# Designing a minibinder for ribosomal protein uL13

How can a small helical protein grip a surface where flexible arginines and lysines lie among aromatic rings and exposed loop backbone? Any polar group it buries must trade water for a suitable partner. This is the problem posed by the target, large ribosomal subunit protein uL13.

Target sequence: MAVNVSRVIKTLGDDFTVIDASGHILGRLSSKIAKRLLNGERIVVVNAEKAVITGDKYMVFERYKEKYDRGSKEKGPYFPRHPERIFKRTVRGMLPWKSSRGRDAYRRLRVFMGVPEELQGREFEKIEDALLEKVSKTDKYVTLAEVSRYLGFRGV

Starting binder: GLTPKQRDQLYDVVDEQADNLLERVMERFPNASMKIIERKFQLAIRFFAKKLRKLIKSGNFNKEDVTDEMLDEMVNLVPDDDDDQ

Structure prediction before any mutation:
Amino acid sequence: MAVNVSRVIKTLGDDFTVIDASGHILGRLSSKIAKRLLNGERIVVVNAEKAVITGDKYMVFERYKEKYDRGSKEKGPYFPRHPERIFKRTVRGMLPWKSSRGRDAYRRLRVFMGVPEELQGREFEKIEDALLEKVSKTDKYVTLAEVSRYLGFRGV
Amino acid sequence: GLTPKQRDQLYDVVDEQADNLLERVMERFPNASMKIIERKFQLAIRFFAKKLRKLIKSGNFNKEDVTDEMLDEMVNLVPDDDDDQ
């Protein structure tokens, strides 16, 4: 059974916030999203592949490749290579591990590559404190799309 | 083993269904912490990948063969015990 984007969004009801991940530092944005999810917000993330990770390009690539290779080849834990799944996994890692609170917060999150047609015309939020150009002077970064391609995903 | 194309197919299907498996794990273990949920989820993924590997290798696999019943079966194979050590 394939996941239908309209159905996935519909499961959140009508009261949700759309956040545009473009140009946002993945870790900072994910932390902000995790806090808002824990407070009960329903959040849809768009343009997940355009989130950025700071650091040396090939050091970042190899860090993600190590996680992916461990899970893909043998007995290590599963690690995704689709950008929207990597994003969602990053937020999951910032939710509390010792209670069902994190589970409930996770259920309020949806993440998409690009902008689904169903969300055209919505207002998109950006988080100033997580925007690369606002919070960092570094020119060393990669997008999640680039990481995903390095892992062998061909959909970006 | 699987050919490179078959391995990519396996991973793409697993990626597509991962959240559905996680949701089912959370439903089956409603009081579990995220730590326990993560362990149970990884087992469900492993069971699912194993089943898909057999189907893909046999040449009989179609994405429509992944059903709610199959996902439920994979999650039901996960042990009940509370192993958070």

All structures here, and all verdicts on whether binding improves, weakens or holds, are computed rather than measured. Each candidate makes substitutions in the current lead, the best binder up to that point.

## Candidate 1

What do Y11Q and V14L in helix 1, with E38D in helix 2, do to the starting binder?

Result: The candidate is predicted to bind better and becomes the current lead. Binder Tyr11 hydrogen-bonds to the backbone of target Ser72; Gln11 instead bonds to the target's Phe79 backbone and rests against its Tyr68 and Arg81. Binder Leu14 still meets target Tyr78, and binder Asp38 preserves the salt bridge to target Arg92. No single substitution can take the credit.

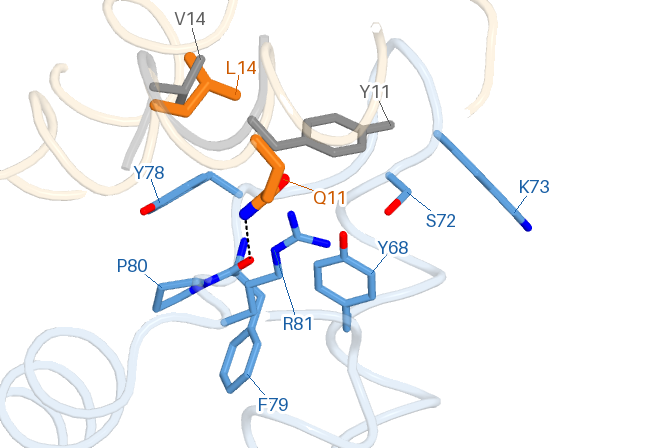
Y11Q and V14L near target Tyr68, Ser72, Tyr78, Phe79 and Arg81, with old side chains gray, new ones orange and target residues blue. The close-ups each come from a single predicted structure, whose polar contacts are dashed; the text follows the consensus of the predictions, so the two can differ.

## Candidate 2

How does the binder fare with Q11Y, K35E and D38E?

Result: This set is computed to be unfavorable. It reverses two earlier substitutions and flips the charge of binder Lys35, which lies against target Trp97. The model cannot place the candidate reliably, so the cause is unresolved.

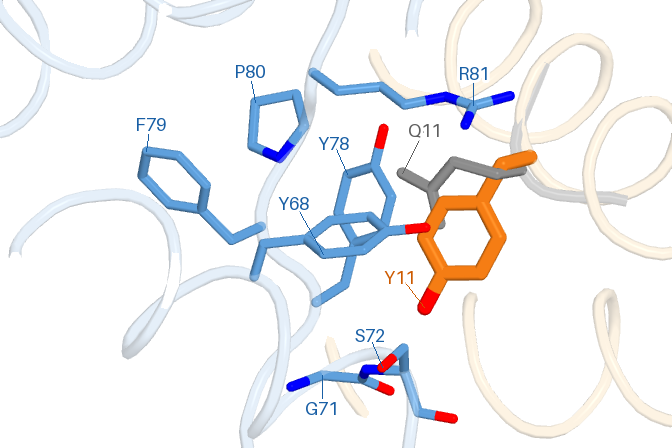
Q11Y beside target Tyr68, Ser72, Phe79 and Arg81.

## Candidate 3

What follows from D12M, D15Q and K35A?

Result: Binding becomes less likely, by the model. In the current lead, Asp12 pairs with target Arg81, and Asp15 hydrogen-bonds to target Tyr78 and nearby backbone. Removing both acids may weaken this network, though no dependable structure confirms it.

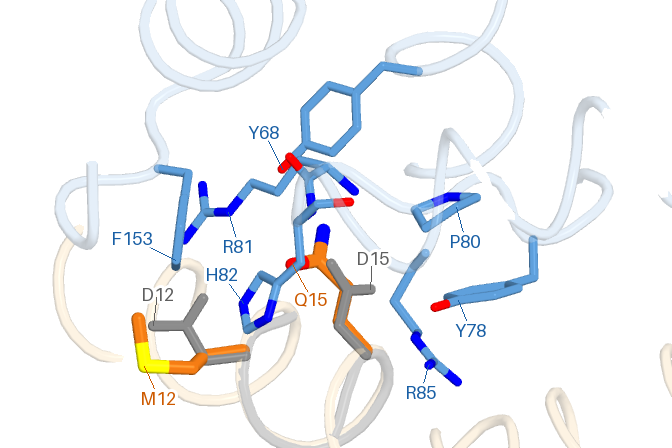
D15Q and D12M, overlaid on the current lead's pose, near target Tyr78, Arg81 and His82.

## Candidate 4

Do E16Y, K35M and F41Q help or hurt?

Result: The candidate is predicted to bind worse, and its placement is uncertain. Binder Glu16 only grazes the target, whereas binder Phe41 and Lys35 contact target Tyr78 and Trp97, respectively. Disturbed packing on those rings is one possible explanation.

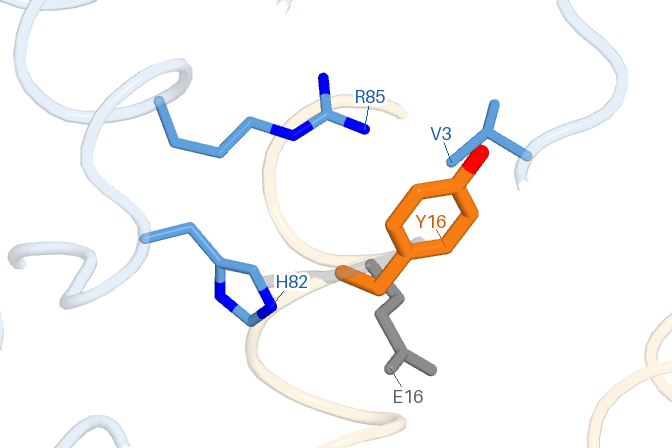
E16Y near target Val3, His82 and Arg85.

## Candidate 5

What is the effect of D8L, D19Y and P30A?

Result: They are computed to be strongly unfavorable. Binder Asp8 forms a salt bridge with target Arg81, as binder Asp19 does with target Arg85 and Lys88. Neither replacement carries a charge, and removing proline may loosen the binder's loop. No clear binding mode emerges to separate these effects.

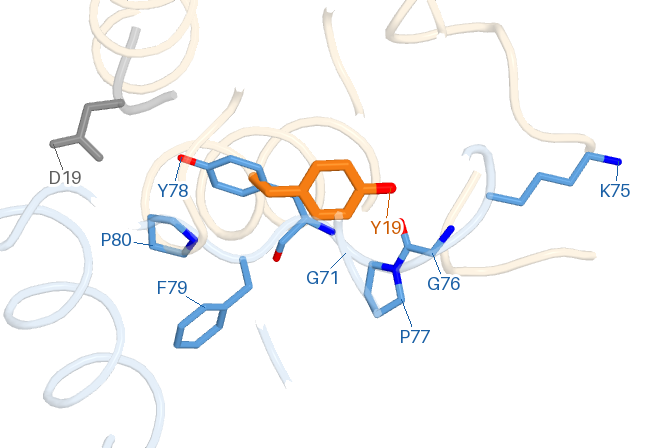
D19Y, superimposed on the current lead's pose, with target Lys75, Pro77, Tyr78 and Phe79.

## Candidate 6

How do L14H, E23L and R46P compare with the current lead?

Result: Predicted binding is far worse, with no trustworthy pose. The current lead's Leu14 touches target Tyr78, its Glu23 pairs with target Arg107, and its Arg46 bonds to the backbone of target Lys75. All three contacts are at risk, and proline may also distort helix 2.

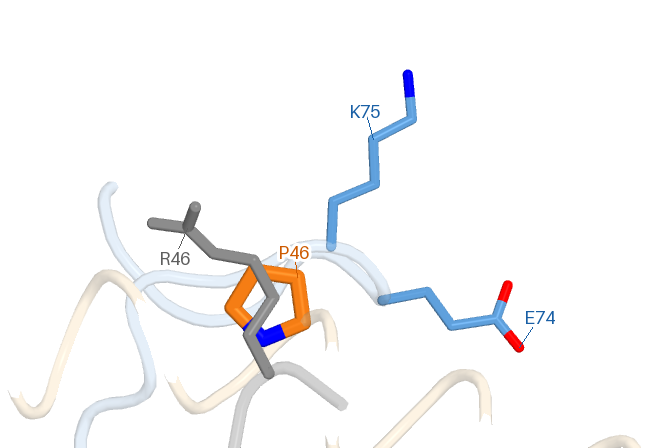
R46P beside target Glu74 and Lys75.

## Candidate 7

What happens with N20L, R24F and K35V?

Result: The model finds this candidate far less likely to bind and leaves its position unsettled. Binder Asn20 and Arg24 have no lasting target partners, so contacts explain little. Exposed hydrophobic groups, or valine's poor helix propensity, might contribute.

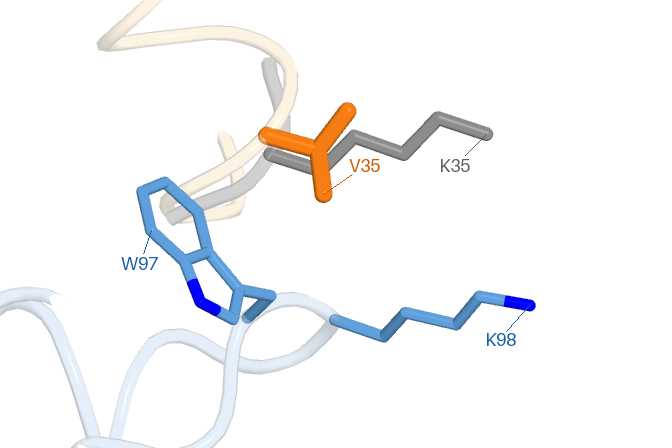
K35V next to target Trp97 and Lys98.

## Candidate 8

What does A18E, in helix 1, do alone?

Result: It is computed to be favorable and joins the current lead. Binder Ala18 simply touches target Tyr78. Glutamate keeps that contact, lies along target Arg85 and forms a salt bridge with target Arg89. Its length and charge probably explain the gain.

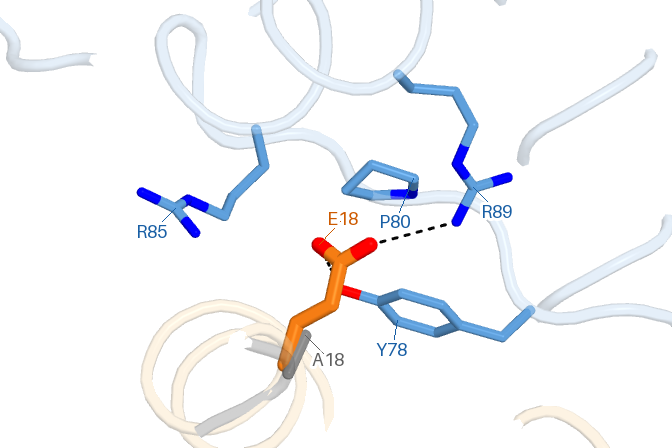
A18E among target Tyr78, Pro80, Arg85 and Arg89.

## Candidate 9

Where do Q11M, D12Q and E23Q take the design?

Result: It is predicted to bind much worse. Methionine cannot reproduce binder Gln11's hydrogen bond to the target backbone, and the new glutamines cannot form salt bridges with target Arg81 and Arg107. Without a reliable complex, these losses remain inferences.

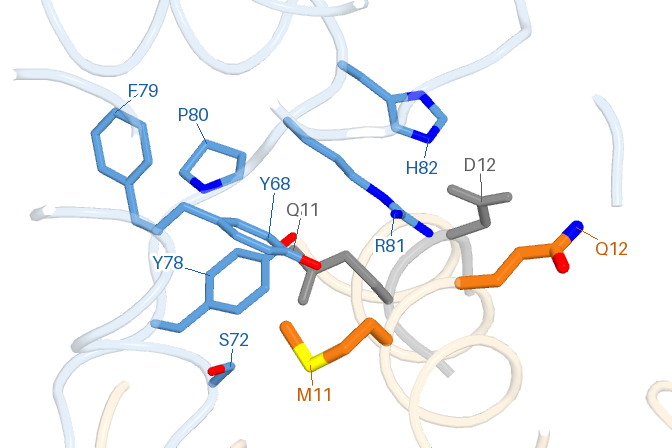
Q11M and D12Q near target Tyr68, Phe79, Arg81 and His82.

## Candidate 10

How does the model judge D19N, S33R and D38L?

Result: It rates binding much less likely and offers no firm pose. The binder gives up acids paired with target Arg85, Lys88 and Arg92, while its loop gains an arginine where Ser33 meets target Lys98. Lost attraction and added repulsion are both plausible.

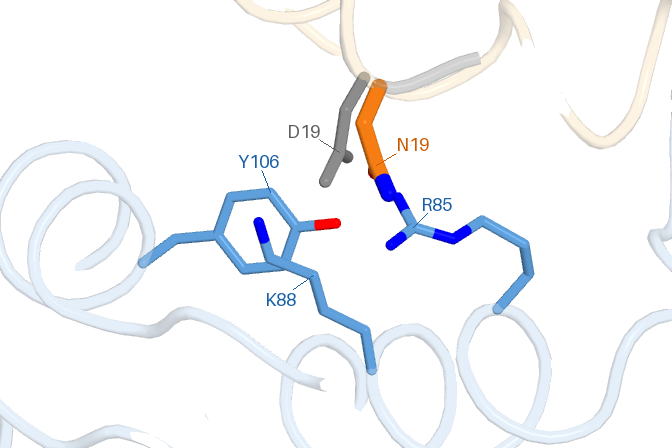
D19N, placed on the current lead's pose, near target Arg85, Lys88 and Tyr106.

## Candidate 11

What comes of L22M, E27D and S33D?

Result: Predicted binding improves, and all three are carried forward. Binder Glu27 scarcely reaches target Arg107, yet the shorter Asp27 forms a salt bridge with it. Binder Met22 retains the contact with target Tyr106, and binder Asp33 adds one with target Trp97. Better charge pairing may contribute, but the substitutions are not tested separately.

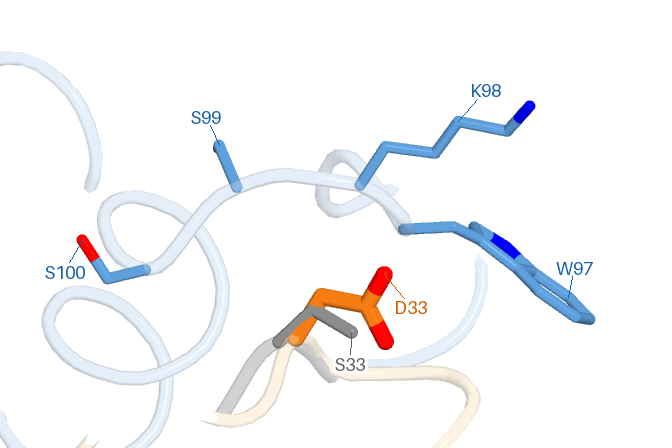
S33D beside target Trp97, Lys98, Ser99 and Ser100.

## Candidate 12

Is E18Y a gain or a loss?

Result: The substitution is computed to be unfavorable, so glutamate stays. Binder Tyr18 fits against target Tyr78, Pro80 and Arg85 but forfeits the salt bridges to target Arg85 and Arg89. Binder Gln11 also loses its bond to the target backbone, and binder Phe41 its contact with target Tyr78. The ring's packing apparently cannot compensate.

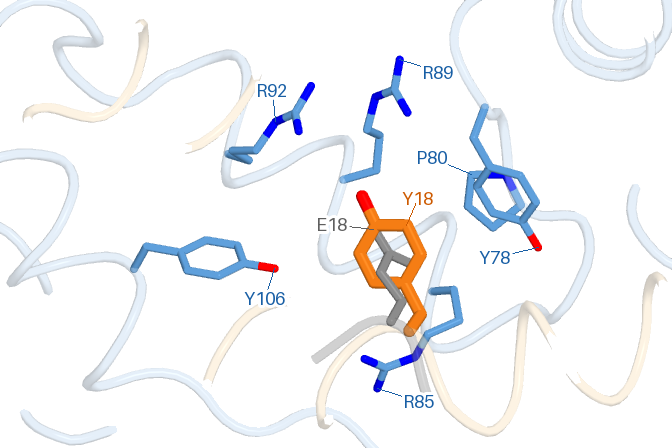
E18Y among target Tyr78, Pro80, Arg85 and Arg89.

## Candidate 13

What do N20E and K35E do together?

Result: The pair makes binding more likely, by the model, and enters the current lead. Binder position 20, previously without a stable partner, now forms a salt bridge with target Arg7. Binder Glu35 trades packing on target Trp97 for a salt bridge with target Lys98, keeping the backbone hydrogen bond to the tryptophan. K35E also appears in candidate 2, so a losing set need not condemn each member.

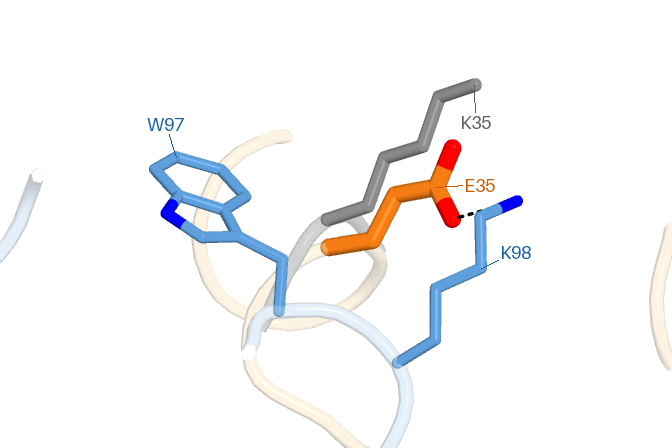
K35E next to target Trp97 and Lys98.

## Candidate 14

How do Q11E, E23Q and R46K affect the design?

Result: The candidate is predicted to bind far worse. Binder Glu11 hydrogen-bonds to target Tyr68 in place of the Phe79 backbone, and binder Gln23 loses the salt bridge to target Arg107. Binder position 46 makes only marginal contact before and after, so the first two substitutions seem likelier causes.

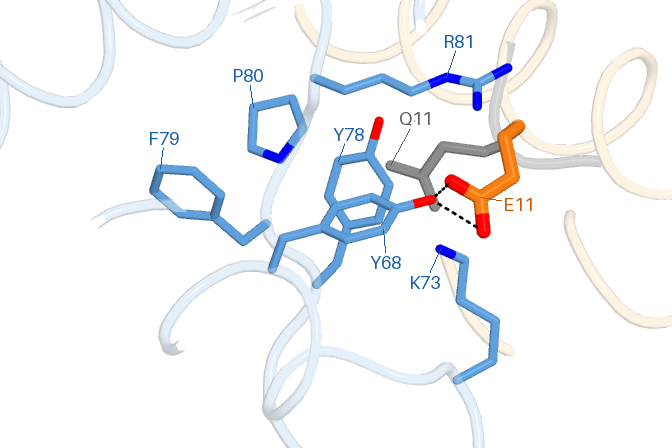
Q11E near target Tyr68, Phe79 and Arg81.

## Candidate 15

What does Q42W, in helix 2, do by itself?

Result: It is computed to be strongly unfavorable and is not kept. Binder Gln42 touches target Pro77 and hydrogen-bonds to the backbone of target Tyr78. Tryptophan lies against target Gly76 and Pro77 without that bond, suggesting that the polar contact matters more than bulk.

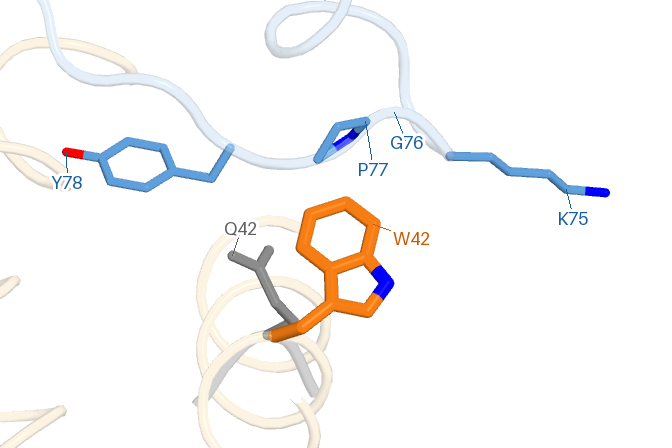
Q42W beside target Lys75, Gly76, Pro77 and Tyr78.

## What this target wants

Candidate 13 is the best design overall, predicted to bind far better than the starting binder, with a confidently modelled interface. It carries Y11Q, V14L, A18E, N20E, L22M, E27D, S33D, K35E and E38D.

Final binder: GLTPKQRDQLQDVLDEQEDELMERVMDRFPNADMEIIDRKFQLAIRFFAKKLRKLIKSGNFNKEDVTDEMLDEMVNLVPDDDDDQ

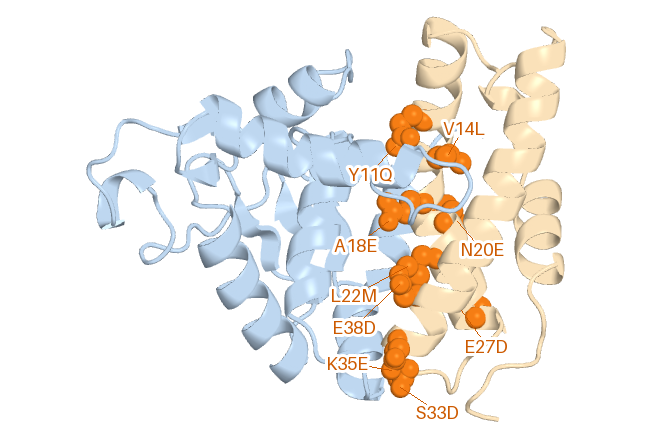
The final complex, with the target pale blue, the binder pale orange and the substituted side chains as orange spheres.

The predictions favor acids placed opposite the target's basic residues. Binder positions 8 and 12 face target Arg81, 18 faces Arg89, 19 faces Arg85 and Lys88, and 20 faces Arg7. Likewise, binder positions 23 and 27 meet target Arg107, 35 meets Lys98, and 38 meets Arg92.

They also favor glutamines at binder positions 11 and 42, which hydrogen-bond to the target's loop backbone. Nonpolar side chains cover the rings: binder Leu14, Phe41 and Ile45 on target Tyr78, binder Met22 and Met26 on target Tyr106, and binder Met34 on target Trp97.

The evidence is clearest for binder Glu18 and Gln42, the only positions varied alone, and the model disfavors the aromatic replacement tried at each. The grouped substitutions suggest, less directly, avoiding the neutralization of paired acids, proline within a helix, and hydrophobic side chains where there is nothing to cover.